An arginine on a helix, flanked by alanine, leucine and acidic residues, marks the site that a nanobody approaches on an ester cyclase from Geodermatophilaceae.

Target sequence: MCTDAMTPAETVSAFHRALELRDDSAFGLIAEDFLQHAAGPQGREGFRQTLTTLDHDLDHPTATIHRVVAQNDLVVVQLTMHGRHVASTMPLLAELPPTGNAVAWDFIHIWRVADSSIIEHWACRDDVGLLAQVGGWPQPS

Starting nanobody: QLQLVESGGGLVQAGGSMRLSCAASRNIEYAPMGWHRQAPGKQRELVAKIFLKYIEYADSVKGRFTISRDNTKNTVYLQMNSLKVEDTAVYYCAAEVELGKLEYWGQGTQVTVSS

In silico complex, binder last:
Amino acid sequence: MCTDAMTPAETVSAFHRALELRDDSAFGLIAEDFLQHAAGPQGREGFRQTLTTLDHDLDHPTATIHRVVAQNDLVVVQLTMHGRHVASTMPLLAELPPTGNAVAWDFIHIWRVADSSIIEHWACRDDVGLLAQVGGWPQPS
Amino acid sequence: QLQLVESGGGLVQAGGSMRLSCAASRNIEYAPMGWHRQAPGKQRELVAKIFLKYIEYADSVKGRFTISRDNTKNTVYLQMNSLKVEDTAVYYCAAEVELGKLEYWGQGTQVTVSS
Repeated sequence: MCTDAMTPAETVSAFHRALELRDDSAFGLIAEDFLQHAAGPQGREGFRQTLTTLDHDLDHPTATIHRVVAQNDLVVVQLTMHGRHVASTMPLLAELPPTGNAVAWDFIHIWRVADSSIIEHWACRDDVGLLAQVGGWPQPS
Repeated sequence: QLQLVESGGGLVQAGGSMRLSCAASRNIEYAPMGWHRQAPGKQRELVAKIFLKYIEYADSVKGRFTISRDNTKNTVYLQMNSLKVEDTAVYYCAAEVELGKLEYWGQGTQVTVSS
């Protein structure tokens, strides 16, 4: 029944929906040996750690999905993460006091899917934009 | 491509019960599934939605309707009890398989509740 498997776009959509609910089944869609090409530790458990840190520092952020483009086994998701800067334990923010500011952090994610499982990930993140919102990017005076 | 086929509608007296079924052409385990209804002259409204263990009901049907699913049969059910005349509508099954994208809909099944 191979035709009953989720498509790559459906797999990534299921992941995002379960993650928004903080449901453990989200990580059932991530391969144990998940290959992370963006910053952060490797594997499913490394990715879980990264997302836990984001939840902590940005106060359970939500995402606005702008675009989803899928071709073959790749799914590209353009999104904005919305949160509030309440802690600074992630490396990007580690030297900054928490500001309490609402933040909007833009991402382009690329996911690779095999057999209804997410096996690989790349990202481009607007880190400068985030830092500017929390006083961490130098400004000329 | 996902196809959804509703069945089980018909005529029922007020206070009665009816069970609707929605058969999907493929696996729906990780797809939000729901029932919507449209009464004559009214806008289509959500009745019940199920995703994983999470279930939502419209206020007007809470305690009377139960949504469930059987993933081994790729089927979603709506058990409707204590039916009222205002429940008269065409009931549609829907699936949300891609983020911010196309929803798949069945053709609908008529439910008529007579007083």

Every structure and binding effect here is computed, and none is measured. Residues are numbered sequentially along each chain, without an antibody scheme. Each step changes the nanobody and compares it with the parent sequence, the best design so far.

## Step 1: F51Q

Problem: What's the verdict on F51Q in CDR2?

Solution: Neutral. Predicted binding is about the same, and the parent stays. Phe51 lies against the target's Arg17, Ala18 and Leu21, whereas glutamine keeps only Leu21. The contacts don't explain why this is tolerated.

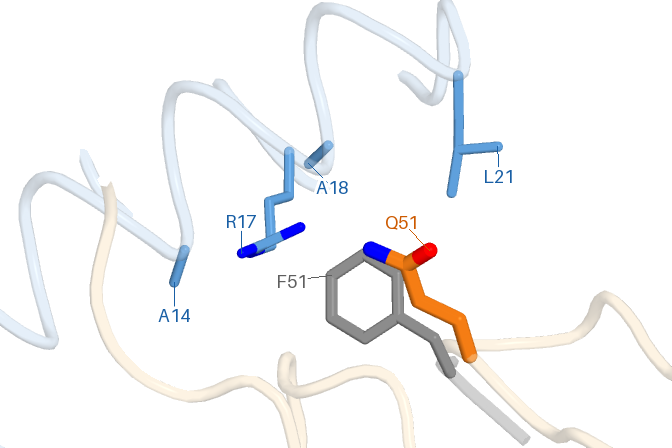
F51Q, with the old side chain gray, the new one orange, and target Ala14, Arg17, Ala18 and Leu21 blue. Throughout, dashed lines are the polar contacts of just the one model drawn; the discussion ignores those that don't recur across predictions.

## Step 2: Y30N

Problem: Following Y30N in CDR1, how does the binder compare with the parent sequence?

Solution: It is predicted to bind comparably, and the change is dropped. Tyr30 covers target Met6, Ala14, Ser25 and Leu29. The asparagine variant cannot be placed reliably, so the tie goes unexplained.

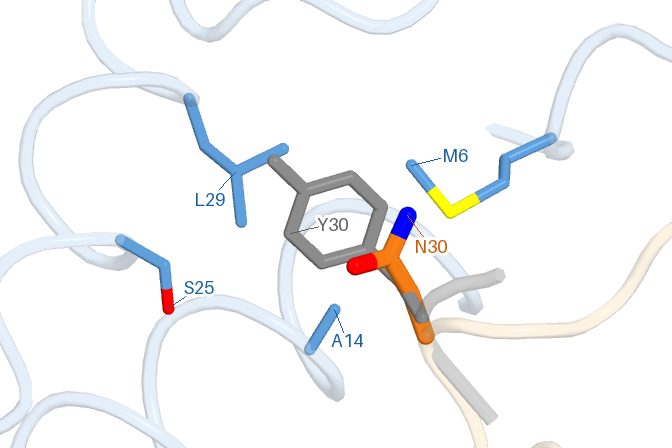
Y30N beside target Met6, Ala14, Ser25 and Leu29.

## Step 3: K53L

Problem: Would K53L in CDR2 be worth keeping?

Solution: No, predicted binding declines. Lys53 only grazes target Asp23. Losing a positive charge near that acid may matter, but the variant's pose is uncertain.

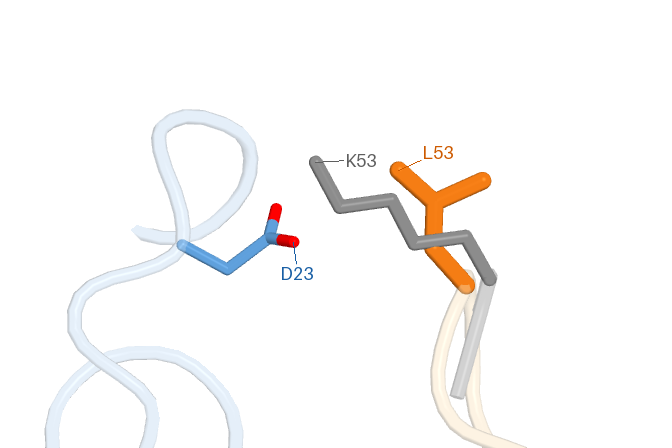
K53L laid onto the parent's pose, near target Asp23.

## Step 4: P32E

Problem: How would you characterise the outcome of P32E in CDR1?

Solution: Greatly improved predicted binding, and the change is carried forward. Proline and glutamate both rest against target Arg17, which a longer, polar side chain may suit better. Elsewhere, binder Glu98 gains packing with target Glu10, while Arg17's backbone hydrogen bonds with binder Glu96 and Glu98 disappear.

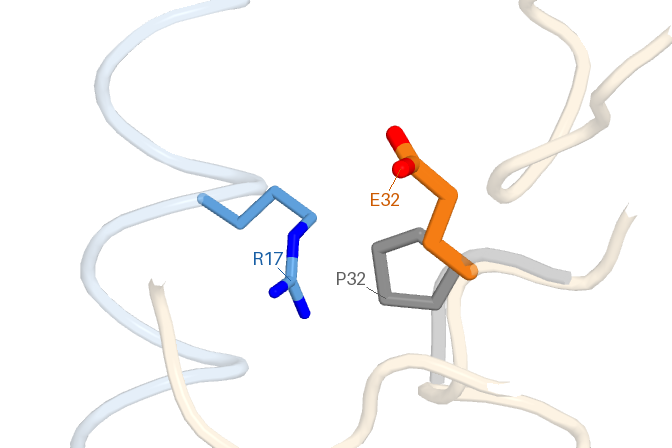
P32E beside target Arg17.

## Step 5: E98K

Problem: Is binding increased, decreased or unchanged by E98K in CDR3?

Solution: Sharply decreased, in the prediction. Glu98 touches target Ala9 and Glu10, so reversing its charge might seem to relieve repulsion. The lysine variant has no dependable pose to show why it fares badly.

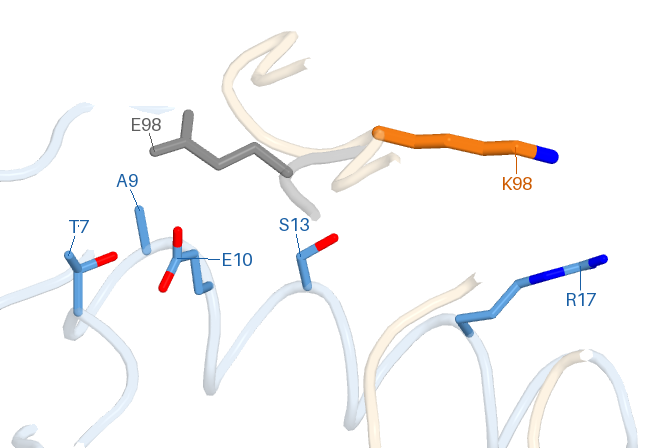
E98K among target Ala9, Glu10, Ser13 and Arg17.

## Step 6: L99D

Problem: What's the verdict on L99D in CDR3?

Solution: Unfavourable, with weaker predicted binding. Aspartate keeps the backbone hydrogen bond to target Ser13 but gives up leucine's packing against Ser13 and Arg17. Binder Glu96 also loses its salt bridge to Arg17. A short, charged group probably covers this helix face poorly.

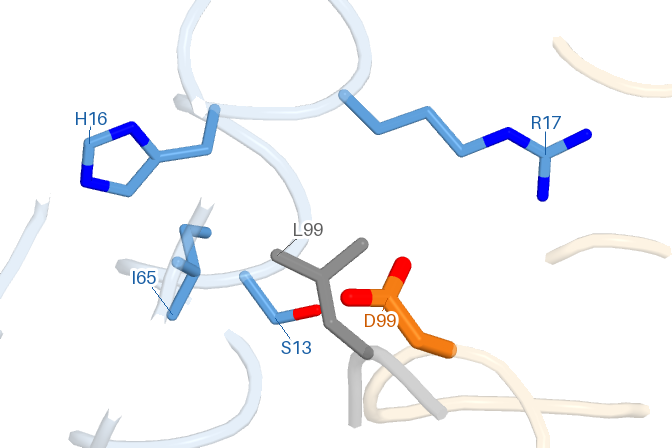
L99D with target Ser13, His16, Arg17 and Ile65.

## Step 7: R26N

Problem: After R26N in CDR1, how does the binder compare with the parent sequence?

Solution: It is predicted to bind far worse. Arg26 forms a salt bridge with target Glu10 and a hydrogen bond to the backbone of target Ala5. Asparagine lacks that charge and reach, a plausible cause, though its placement is unresolved.

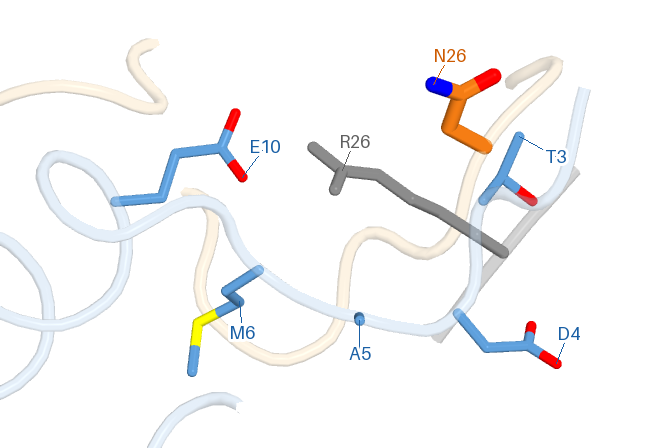
R26N near target Asp4, Ala5 and Glu10.

## Step 8: E98P

Problem: If E98P were adopted, would it be worth keeping?

Solution: No, modelled binding declines. Proline trades glutamate's contacts with target Ala9 and Glu10 for a light touch on Ser13. Target Arg17 loses its packing with binder Glu32 and its salt bridge with binder Glu96. Together these losses may outweigh binder Leu99's new contacts with target Val12, Ile65 and Val68.

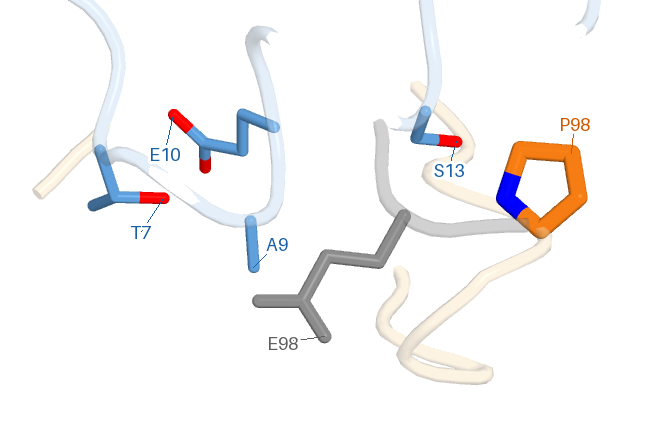
E98P beside target Ala9, Glu10 and Ser13.

## Step 9: E98M

Problem: How would you describe the binding outcome of E98M?

Solution: Severely impaired predicted binding. Methionine removes the like-charge pairing with target Glu10, yet no trustworthy pose emerges, and the cause remains open.

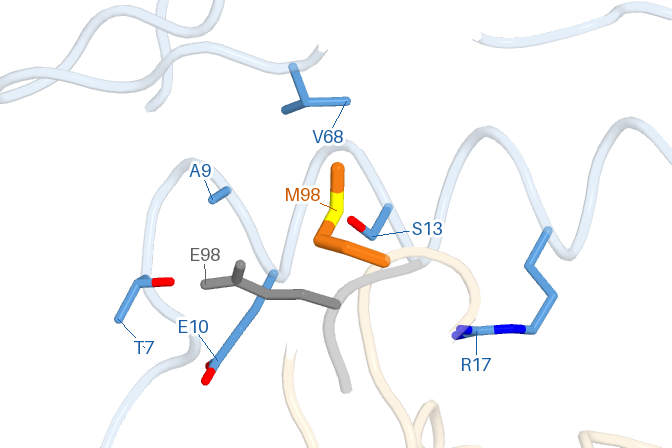
E98M laid onto the parent's pose, near target Ala9, Glu10, Ser13 and Arg17.

## Step 10: V97K

Problem: Does V97K in CDR3 increase binding, decrease it or leave it unchanged?

Solution: Predicted binding decreases. Lysine, like valine, lies against target Glu10, which gains a hydrogen bond from binder Tyr104 and loses contact with binder Glu98. Valine's compact, branched shape may support the loop better.

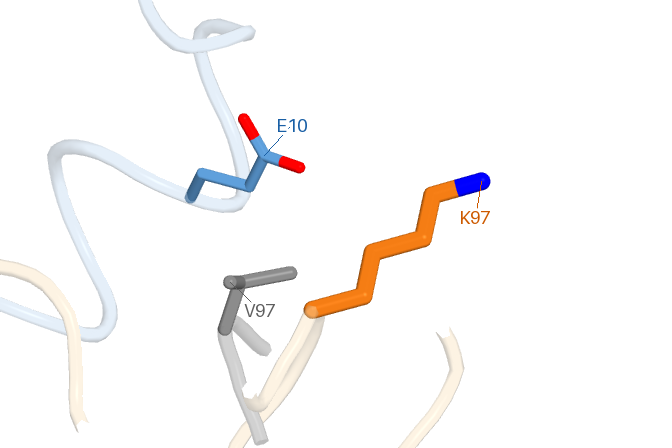
V97K beside target Glu10.

## Step 11: Y54P

Problem: What's the verdict on Y54P in CDR2?

Solution: Unfavourable: computed binding weakens. Tyr54 sits against target Leu21 and Asp23 and hydrogen-bonds to the latter. Proline cannot donate that bond and makes no lasting target contact. Gains elsewhere, including binder Ile55 against Leu21, apparently fail to compensate.

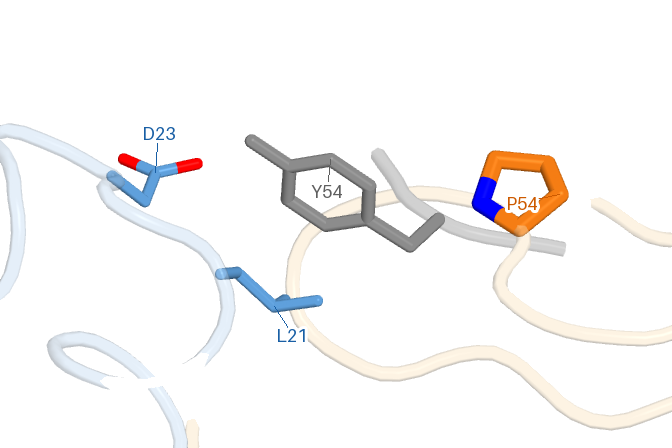
Y54P with target Leu21 and Asp23.

## Step 12: Y54H

Problem: Following Y54H, how does the binder compare with the parent sequence?

Solution: It is predicted to bind better, making P32E+Y54H the parent. Histidine preserves tyrosine's packing with target Leu21 and Asp23, along with the hydrogen bond. The smaller ring may fit more comfortably, though the contacts alone don't explain the gain.

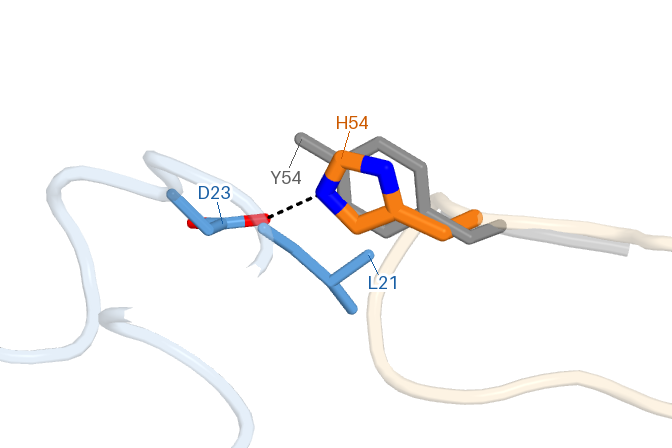
Y54H with target Leu21 and Asp23.

## Step 13: E32Q

Problem: Would E32Q be worth keeping for binding purposes?

Solution: Not especially; predicted binding barely changes, so Glu32 stays. Glutamine meets target Arg17 as glutamate does, suggesting that size and polarity matter more here than negative charge.

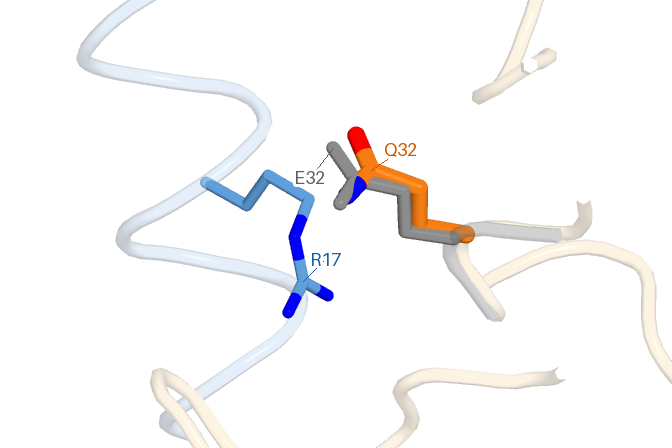
E32Q beside target Arg17.

## Step 14: E98T

Problem: How would you characterise the outcome of E98T?

Solution: Impaired predicted binding. Where glutamate rests on target Ala9 and Glu10, threonine merely brushes Glu10 and Ser13. Whether that lighter contact causes the decline is unclear.

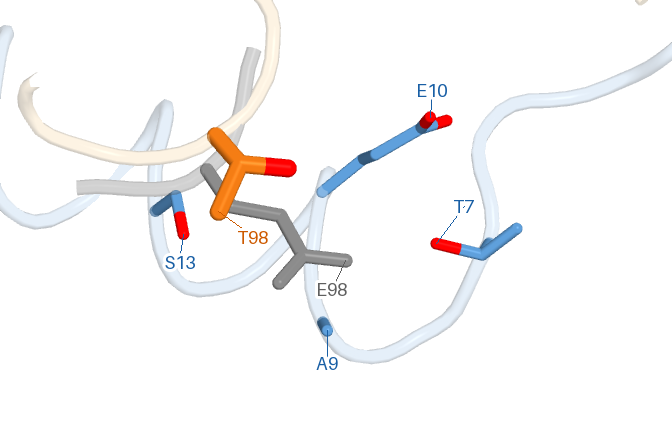
E98T near target Ala9, Glu10 and Ser13.

## Step 15: E98P

Problem: With His54 now in the parent sequence, is binding increased, decreased or unchanged by E98P?

Solution: Essentially unchanged in the prediction, and Glu98 stays. Proline again leaves target Ala9 and Glu10 to skim Ser13, and binder Glu96 again loses its salt bridge. This time binder Phe51 and Leu52 pick up target Ala14 and Ser25 respectively, which may offset the cost.

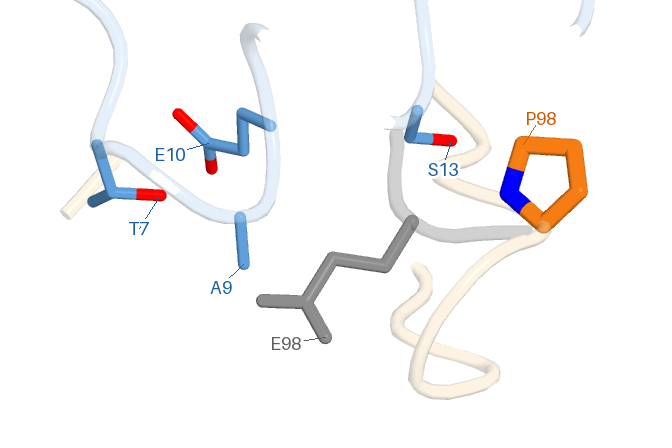
E98P near target Ala9, Glu10 and Ser13.

## Step 16: F51M

Problem: What's the verdict on F51M?

Solution: Unfavourable, with much weaker predicted binding. Methionine retains target Arg17 and Leu21 but loses Ala18. Glutamine sheds more contact without penalty in step 1, on a different parent, so lost packing alone cannot explain this.

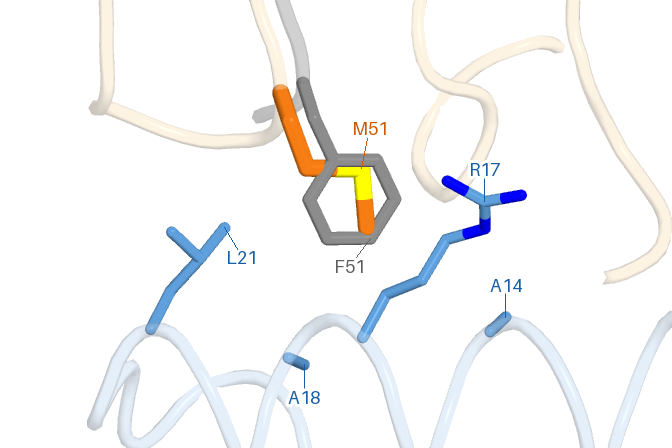
F51M among target Ala14, Arg17, Ala18 and Leu21.

## Step 17: G100I

Problem: After G100I in CDR3, how does the binder compare with the parent sequence?

Solution: It is predicted to bind far better, and the change is kept. Glycine has no stable target contact, whereas isoleucine reaches target Ala9 on the helix and Val68 on a strand, probably burying nonpolar surface. Binder Glu98 also leaves the like-charged target Glu10, although binder Glu96 loses its salt bridge to target Arg17.

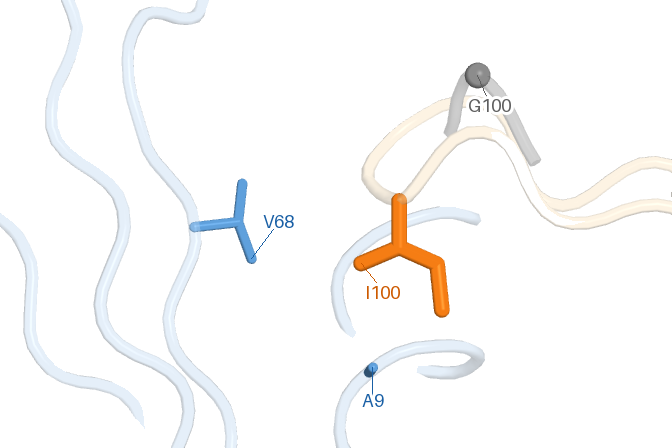
G100I with target Ala9 and Val68, the old binder laid onto the new pose.

## What the target wants

The best design overall is P32E+Y54H+G100I, with a confidently modelled interface and far better predicted binding than the start.

Final nanobody: QLQLVESGGGLVQAGGSMRLSCAASRNIEYAEMGWHRQAPGKQRELVAKIFLKHIEYADSVKGRFTISRDNTKNTVYLQMNSLKVEDTAVYYCAAEVELIKLEYWGQGTQVTVSS

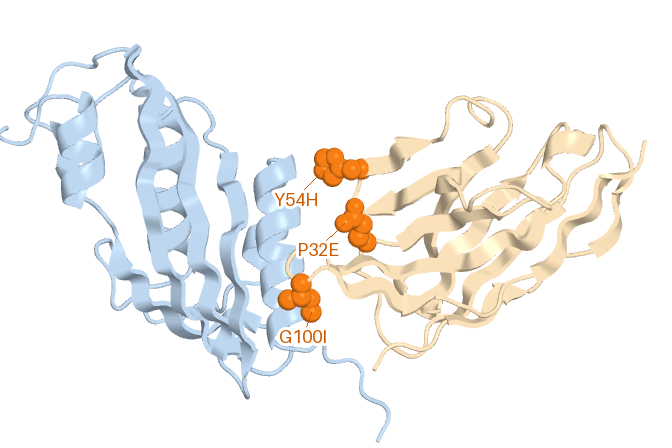
The whole final complex, with the target pale blue, the binder pale orange and the changed side chains as orange spheres.

In CDR3, the predictions favour branched, nonpolar side chains. In the final model, Val97 rests on target Glu10, Leu99 covers target Val12, Ser13, His16, Ile65, Val68 and Val77, and Ile100 extends that patch to target Ala9. No tested replacement beats binder Glu98, which ends up salt-bridged to target Arg17.

In CDR1, they favour Arg26 opposite target Glu10, and glutamate or glutamine at position 32 against target Arg17. In CDR2, they favour a hydrogen-bonding ring at position 54, preferably histidine, against target Leu21 and Asp23, with Phe51 and Lys53 retained.

The predictions discourage asparagine at binder position 26, methionine at 51, leucine at 53, proline at 54, lysine at 97, aspartate at 99, and lysine, methionine or threonine at 98. Proline at 98 is costly in one parent and neutral in another, so a tolerated change deserves rechecking whenever the surrounding sequence changes.